# Fitting an antibody Fv to a DUF5678 domain

The starting design is an antibody Fv whose heavy and light chains both reach the target, a DUF5678 domain-containing protein.

Starting design: VH: QVQLKESGPGLVAPSQSLSITCTVSGFSLTDHFVHWVRQPPGKGLEWLGVILLKGLTLYNSALMSRLSINRDNSKSQVFLKLNSLQTDDTAIYYCARNNRTEGQVFNYWGQGTLVTVSA VL: DIQMTQSPASLSASVGETVTITCRASENIYDRLAWYQHKQGKSPQLLVYNADNLEEGVPSRFSGSGSGTQFSLKINSLQPEDFGSYYCQHHFFLPLTFGGGTKLEIK

Target: MTFFESERATYHANYEALLVHEGKFVAIKGETIAGVRQTYDQVVELGYERFGPVPFLVKRIRLEDDTTSHFIRP

Backbone model:
Amino acid sequence: MTFFESERATYHANYEALLVHEGKFVAIKGETIAGVRQTYDQVVELGYERFGPVPFLVKRIRLEDDTTSHFIRP
Amino acid sequence: QVQLKESGPGLVAPSQSLSITCTVSGFSLTDHFVHWVRQPPGKGLEWLGVILLKGLTLYNSALMSRLSINRDNSKSQVFLKLNSLQTDDTAIYYCARNNRTEGQVFNYWGQGTLVTVSA
Amino acid sequence: DIQMTQSPASLSASVGETVTITCRASENIYDRLAWYQHKQGKSPQLLVYNADNLEEGVPSRFSGSGSGTQFSLKINSLQPEDFGSYYCQHHFFLPLTFGGGTKLEIK
């Protein structure tokens, strides 16, 4: 199932910049990146702080070129 | 090695307060959320609440008037307090943590501690 | 809060049978659904997360499926150790909730 297409597009548009943080986690809503954090729970909390209590994408940053197989679904 | 262990009072009288301590090791409370879950005898699992990394809390709405979660990061301890106890608060109480990169799913649990509320 | 409705509440089956347990969310949770096994005297055990991802060490006879508001856990070729209680739990965002549980008993 495909979802969070806007946030996925945001991830890919920023991929080179994000990849320097490989293995860490990013939180994205629409075209906005809340930030990058070392752990899943840290980035989830950042997402709540920046976006509020709404759905947003959390993605582990990976060194791979397949756009669909590497997303961590919220 | 990630571990969680609950320590509670065992037997408590109605109308009093329940206090349970979850002692954690192998991780920092500034890095991972700790959740509380209980199971009354013969009934299902009930999520109670969570303490976030900066100390903010979210509670099960049915219990929020009686429930508080606090912590002491320097002691690696999370505290559950439930006030105005009733006999149906008898349950096994667990603390739990997610180590998954993909959601708040609990793959680390304490062994649980039984609290019996009875006169 | 997101309500999780689980069915059936109890189920009797024989070793070797295939069973399916269902879970319905009160709103769209996408694929953010987990399944747990809970045996009396033990801590709950994660079986499935993200609707269809099998937790490491869980036998392949367990499988999850679904998305949106409807989800299922299927257990193929039941073994004696599979009897116990099963719970769904959404992990879409806080606060979290569990389904009411399904008790799976030997026939």

Residues are numbered sequentially along each chain, not by an antibody scheme. Those marked heavy or light belong to the binder. All structures here are modeled, so every effect on binding is a prediction rather than a measurement.

The heavy chain lies along a target helix running from Y40 to E49, which displays the acidic D41, E45 and E49. Heavy F33, L53 and K54 meet this face, while CDR-H3 reaches target F25, Y40 and D41. Light Y30 and D31 rest against target F3, and light F92 and L94 against target P55 and Y48, respectively.

Each candidate is compared with the parent, the best design so far. Its edits are carried forward only if predicted binding improves.

## The acidic helix

The first candidate is heavy L53S + K54E, in CDR-H2. Heavy L53 lies against target D41, Q42 and E45, and heavy K54 forms a salt bridge with target E49. The result is a large predicted loss relative to the parent. No reliable pose emerges, so the new contacts are unknown. Plausibly, serine covers too little of the helix and glutamate is repelled by it, but the two effects cannot be separated.

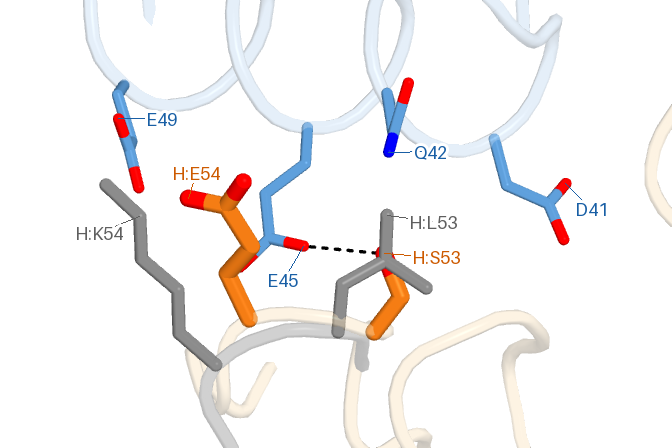
Heavy L53S + K54E near target D41, Q42, E45 and E49, with old side chains gray, new ones orange and target residues blue. The close-ups each come from a single predicted structure, whose polar contacts are dashed; the text goes by what most predictions agree on, which may be fewer bonds.

Heavy F33H + light Y30L replaces a ring on each chain. Heavy F33 covers target D41, V44 and E45, and light Y30 leans on target F3. This candidate is classed as strongly affinity-reducing in the prediction, and it too lacks a dependable pose. A polar histidine may suit V44 poorly, or leucine may be a poor substitute for the ring beside F3.

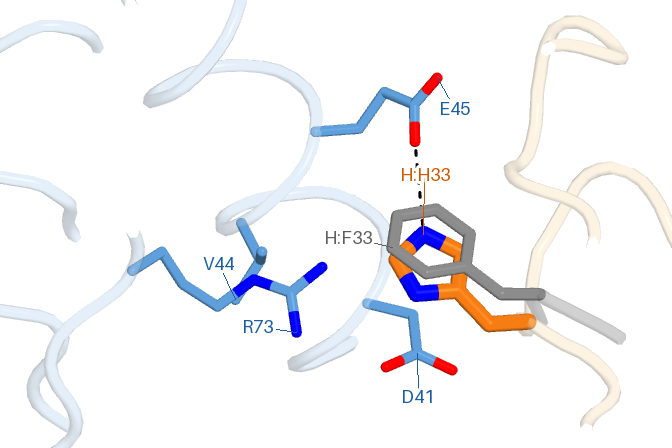
Heavy F33H with target D41, V44, E45 and R73.

Heavy D31H alters a CDR-H1 residue that hydrogen-bonds to target Q42 and, through a backbone interaction, to T39. With it in place, the target is predicted to be engaged about as well as by the parent. Histidine only grazes T39, D41 and Q42, which suggests that the original bonds add little. Exposed hydrogen bonds often do little more than replace bonds to water.

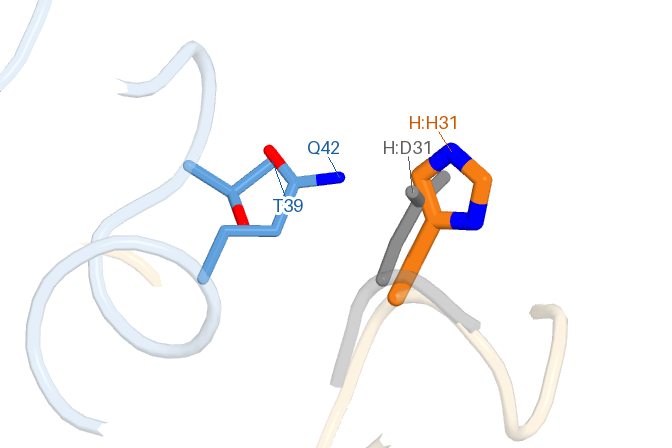
Heavy D31H beside target T39 and Q42.

## CDR-H3 and the neighboring light-chain loops

Heavy R100L + G103A acts near target Y40, which heavy R100 brushes and heavy G103 holds by a backbone hydrogen bond. The computed effect on binding is roughly neutral. The leucine finds no lasting partner and the alanine loses the bond, while heavy Q104 settles against Y40. The loop appears able to trade one modest contact for another.

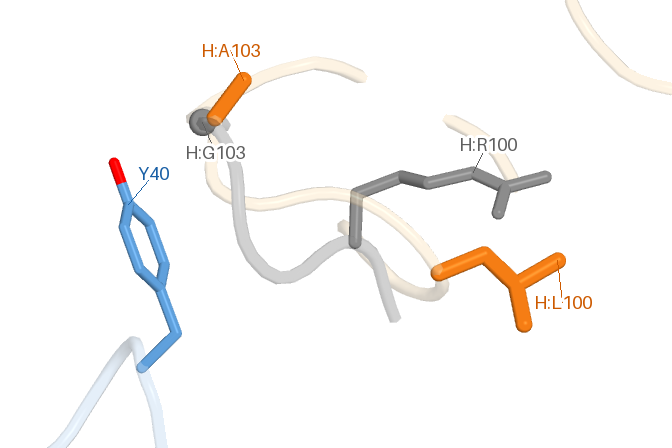
Heavy R100L + G103A near target Y40.

Heavy N107S changes a CDR-H3 residue with no persistent target contact. Once it is adopted, the binder is expected to hold the target much as before. Serine also stays clear of the target, and one small polar side chain apparently serves as well as the other.

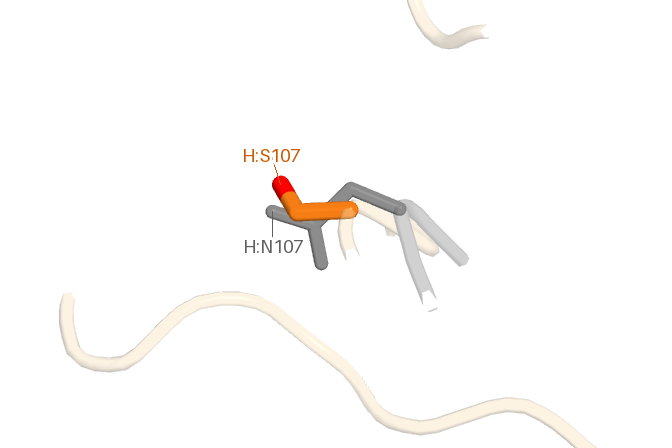
Heavy N107S, with no target residue close enough to be drawn.

Light R32Y + P95L edits CDR-L1 and CDR-L3. Light R32 just reaches target R73, and light P95 has no regular partner. The modeled result is a gain over the parent, and both edits are carried forward.

The tyrosine lies against target F3 and F4, so an aromatic ring replaces a positive charge that sat near another arginine. Light L95 makes no steady contact, but its neighbor light L94 gives up a backbone hydrogen bond to target Y48 and meets V44. Heavy L56 also reaches Y48. Aromatic packing and a reshaped CDR-L3 may both contribute, and this candidate cannot divide the credit.

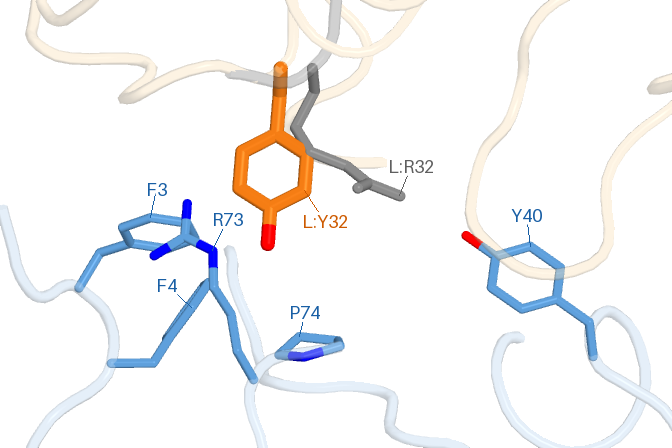
Light R32Y with target F3, F4, Y40, R73 and P74.

Heavy T101I + E102I makes CDR-H3 more hydrophobic. Heavy T101 rests on target F25, and heavy E102 skirts target Y40 and R62. The prediction classes the pair as affinity-reducing. Heavy I101 keeps the F25 contact, but heavy I102 has no steady partner, and the heavy G103 bond to Y40 disappears. That bond was lost earlier at no evident cost, so a likelier reason is that a nonpolar group replaces an acid near a target arginine without gaining any packing.

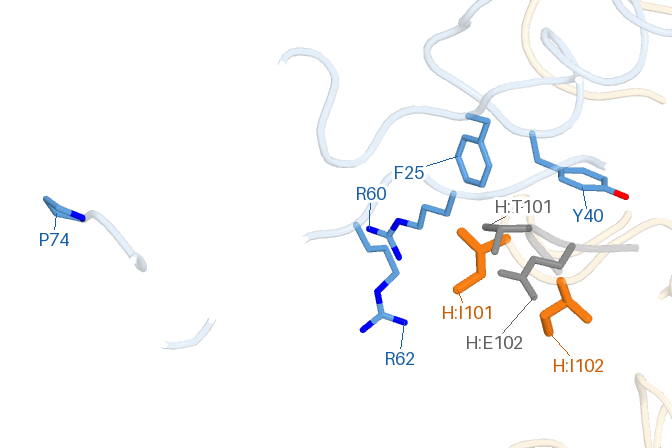
Heavy T101I + E102I among target F25, Y40, R60, R62 and P74.

## The heavy chain along the helix

Heavy F33M + L52F removes one ring and adds another. In the parent, heavy F33 covers target D41, V44 and E45, and heavy L52 lies against E45 and Y48. With both edits in place, the target is predicted to be engaged better, and this candidate becomes the parent.

Methionine retains D41 and V44, along with the backbone hydrogen bond to D41, and phenylalanine keeps both of the leucine's partners. Heavy T57 gains a backbone hydrogen bond to target Y48, heavy L56 reaches E49 and light L94 reaches F56, while heavy Q104 loses its bond to D41. A flexible methionine may leave room for the new ring and let the binder seat more closely around Y48, though neither edit is tested alone.

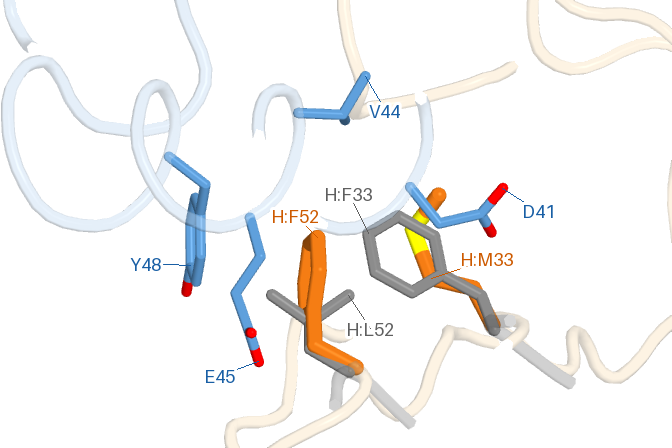
Heavy F33M + L52F against target D41, V44, E45 and Y48.

Heavy K54E + light Y30D introduces two acids. Heavy K54 touches target E45 and pairs with E49, while light Y30 lies against target M1 and F3. The predicted effect is highly unfavorable for binding. Heavy E54 stays against E45 but loses the salt bridge, and the heavy T57 bond to Y48 goes too. Light D30 touches target T2 and F3 and hydrogen-bonds to the F3 backbone. Charge repulsion would fit both K54E candidates, although both carry a second edit, and here the lost tyrosine ring may also matter.

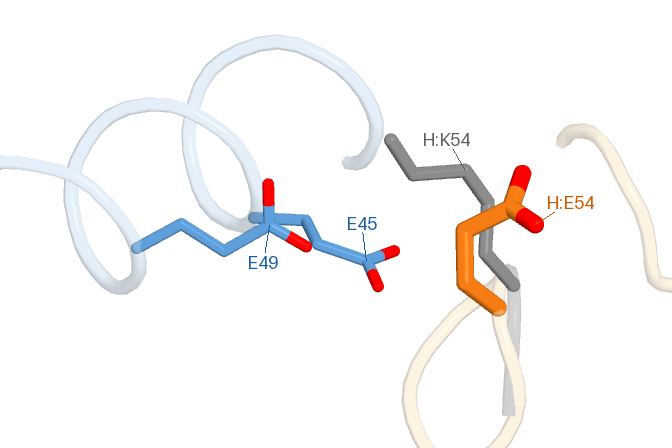
Heavy K54E beside target E45 and E49.

Heavy G103D places an acid where glycine makes its backbone hydrogen bond to target Y40. The binder is expected to bind about as before. Aspartate only brushes Y40, while heavy E102 gains contact with target F25 and a salt bridge to R60, and light L94 leaves V44. As with alanine at this position, the changes seem to balance.

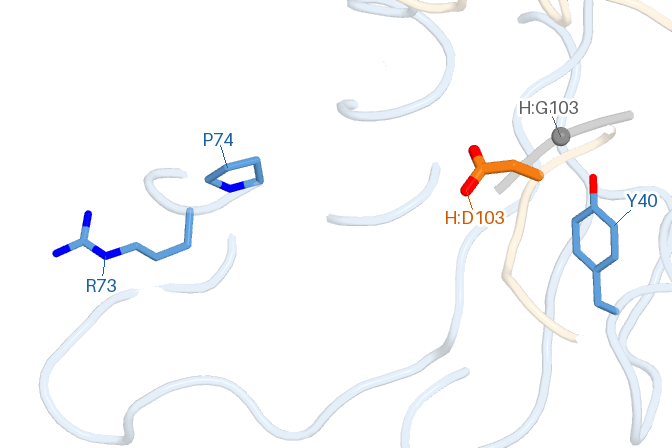
Heavy G103D with target Y40, R73 and P74.

## The light chain and the target's loops

Light L95R changes a leucine that, in the present parent, rests on target P53. The computed result is a large loss. Arginine makes no lasting contact and the pose shifts, with heavy L58 leaving P53 and heavy T57 losing its bond to Y48. A long, charged side chain seems ill suited to this nonpolar spot where the two chains meet.

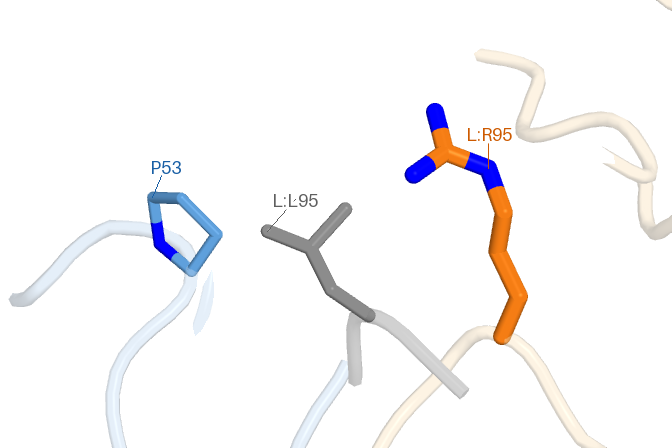
Light L95R near target P53.

Light Y32R restores the starting residue in place of a tyrosine that now touches target F3, F4 and R73. It is predicted to be strongly affinity-reducing. The arginine keeps F3, loses F4 and comes close to the like charge of target R8. This single edit isolates the value of the tyrosine in this parent, probably because a neutral ring suits both the phenylalanines and the surrounding arginines.

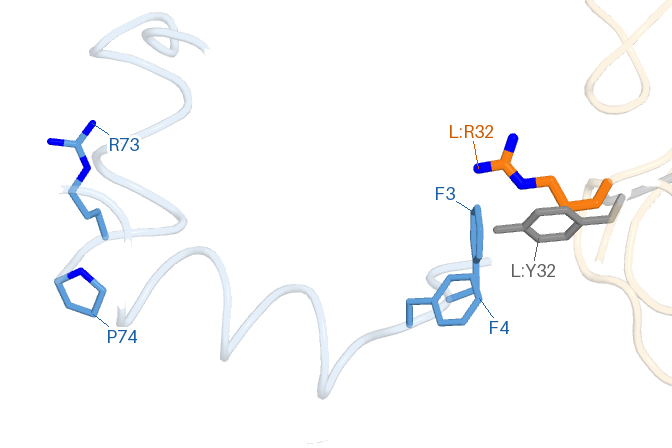
Light Y32R with target F3, F4, R73 and P74.

Light L95S puts a small polar residue in place of the leucine on target P53. The target is predicted to be engaged far worse than by the parent. Serine makes no steady contact, and heavy T57 and L58 both lose their hold on Y48. Since arginine and serine fare similarly, charge alone is an unlikely explanation. Leucine's nonpolar bulk probably covers P53 and supports the adjoining CDR-H2.

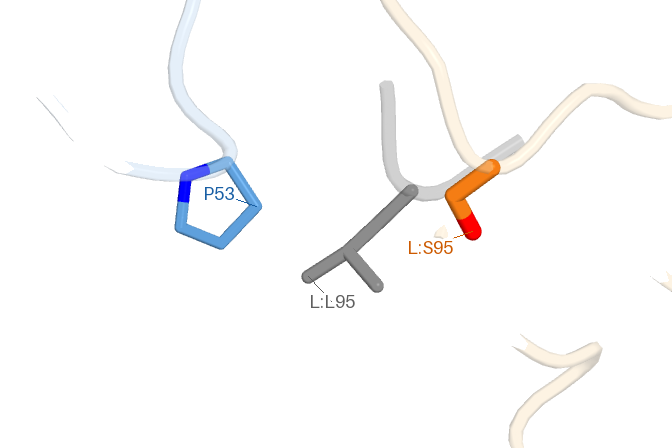
Light L95S near target P53.

Heavy L53T + light Y32R edits both the leucine against target D41 and Q42 and the tyrosine against F3, F4 and R73. The modeled effect is very unfavorable. Threonine keeps the helix contacts and adds a hydrogen bond to E45, while the arginine leaves the phenylalanines for target P74 and the like-charged R73. Light Y32R alone is enough for a large predicted loss, so the effect of the threonine remains unknown.

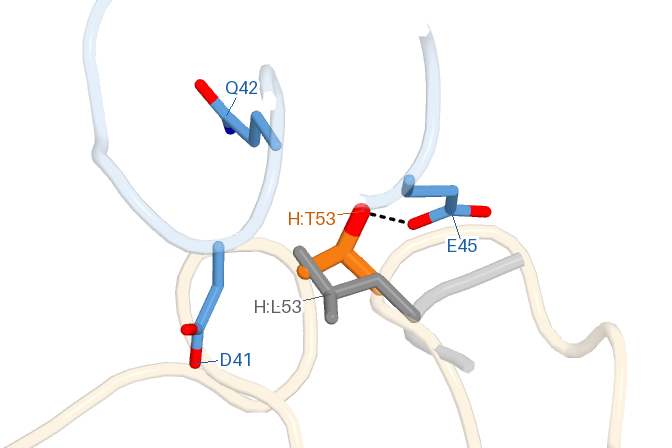
Heavy L53T against target D41, Q42 and E45.

## The rim of the heavy-chain site

Heavy H32Y + N107D changes two peripheral residues: heavy H32 grazes target D41, and heavy N107 has no regular target contact. The binder is predicted to hold the target far more loosely. Neither new side chain gains a partner, yet heavy L56 loses Y48 and E49, and heavy T57 loses its bond to Y48. The contacts at the edited positions do not explain this, and an indirect effect on loop shape is possible.

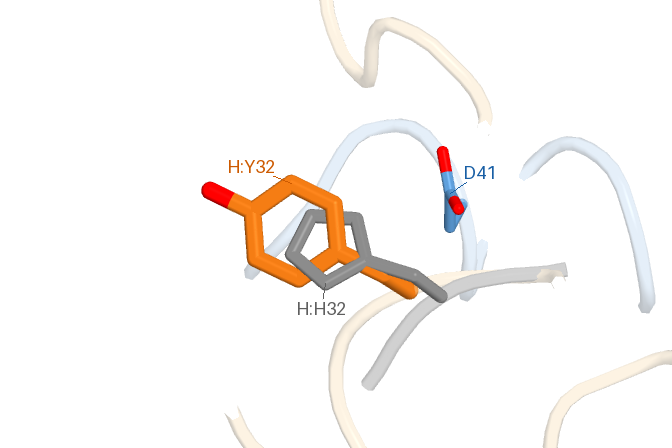
Heavy H32Y near target D41.

Heavy L56S shortens a CDR-H2 side chain that lies against target Y48 and E49. The result is a predicted gain, and the edit is carried forward. Serine only skims E45 and Y48, so added contact cannot be the reason. A small polar group may be easier to accommodate beside the acidic end of the helix, or may relax the loop.

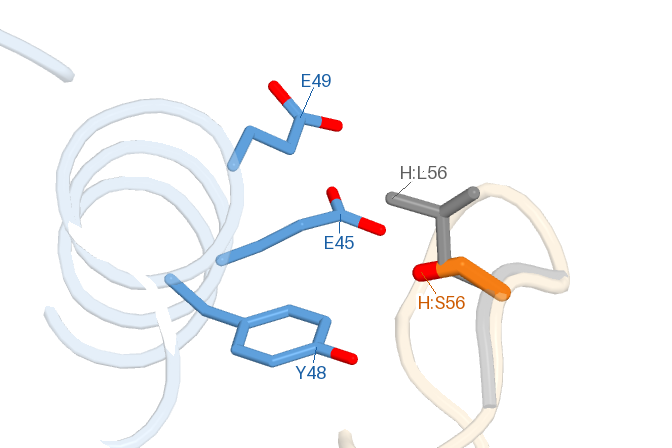
Heavy L56S with target E45, Y48 and E49.

Heavy L58W enlarges the residue that spans target Y48 and P53. The prediction classes it as affinity-reducing. Tryptophan keeps both partners and adds G52, and light L94 regains its backbone bond to Y48. However, heavy T57 loses its own bond to Y48, heavy L53 no longer lies against E45, and light L94 leaves V44. The large ring probably makes room for itself by displacing well-fitted neighbors.

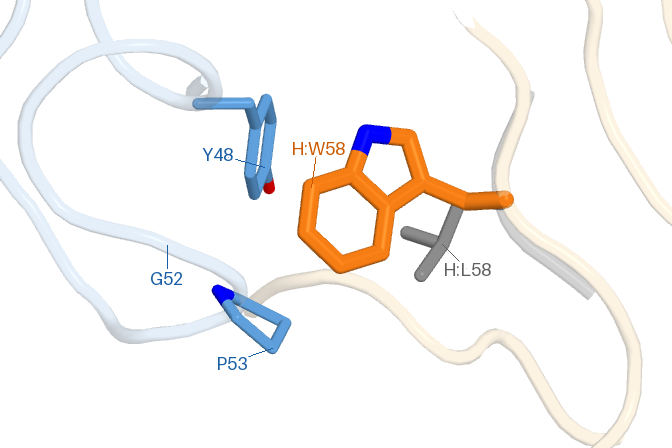
Heavy L58W against target Y48, G52 and P53.

## The assembled interface

The best design carries heavy F33M + L52F + L56S and light R32Y + P95L. It is predicted to bind far better than the starting design, with a confidently modeled interface.

Final design: VH: QVQLKESGPGLVAPSQSLSITCTVSGFSLTDHMVHWVRQPPGKGLEWLGVIFLKGSTLYNSALMSRLSINRDNSKSQVFLKLNSLQTDDTAIYYCARNNRTEGQVFNYWGQGTLVTVSA VL: DIQMTQSPASLSASVGETVTITCRASENIYDYLAWYQHKQGKSPQLLVYNADNLEEGVPSRFSGSGSGTQFSLKINSLQPEDFGSYYCQHHFFLLLTFGGGTKLEIK

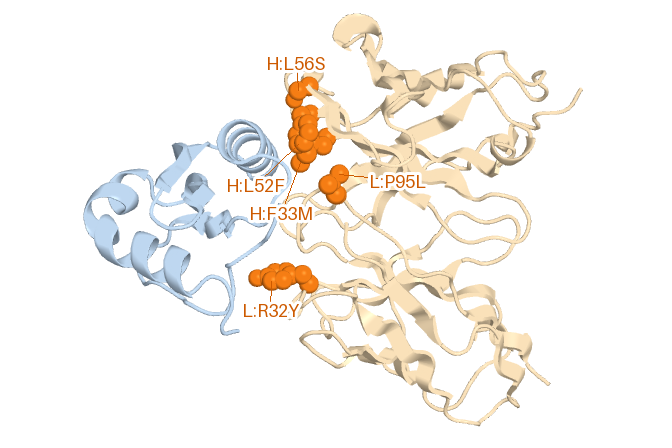
The final complex, with the target pale blue, the binder pale orange and side chains that differ from the start shown as orange spheres.

On the helix, the predictions favor nonpolar coverage of target D41 through Y48 by heavy M33, F52 and L53, with heavy K54 supplying a positive charge for E49. At heavy 56, small polar serine is preferred to leucine. The heavy T57 backbone bond to Y48 seems a useful sign of good seating, since many of the weaker candidates lose it.

Across target Y48 and P53 to F56, they favor a continuous hydrophobic surface made of heavy L58 and light F92, F93, L94 and L95, with leucine a good size at heavy 58 and light 95. Around target F3, F4 and R73, they favor aromatic rings. The evidence is clearest for light Y32, which is flanked by light Y30 and H91. Heavy T101 covers target F25, while heavy 31 and 103 tolerate the substitutions tried.

The predictions argue against arginine at light 32, arginine or serine at light 95, and tryptophan at heavy 58. Less certainly, because the edits come in pairs, they discourage an acid at heavy 54, loss of the ring at light 30, isoleucines at heavy 101 and 102, and heavy H32Y + N107D. Overall, they favor side chains that match the local charge and fit without displacing their neighbors.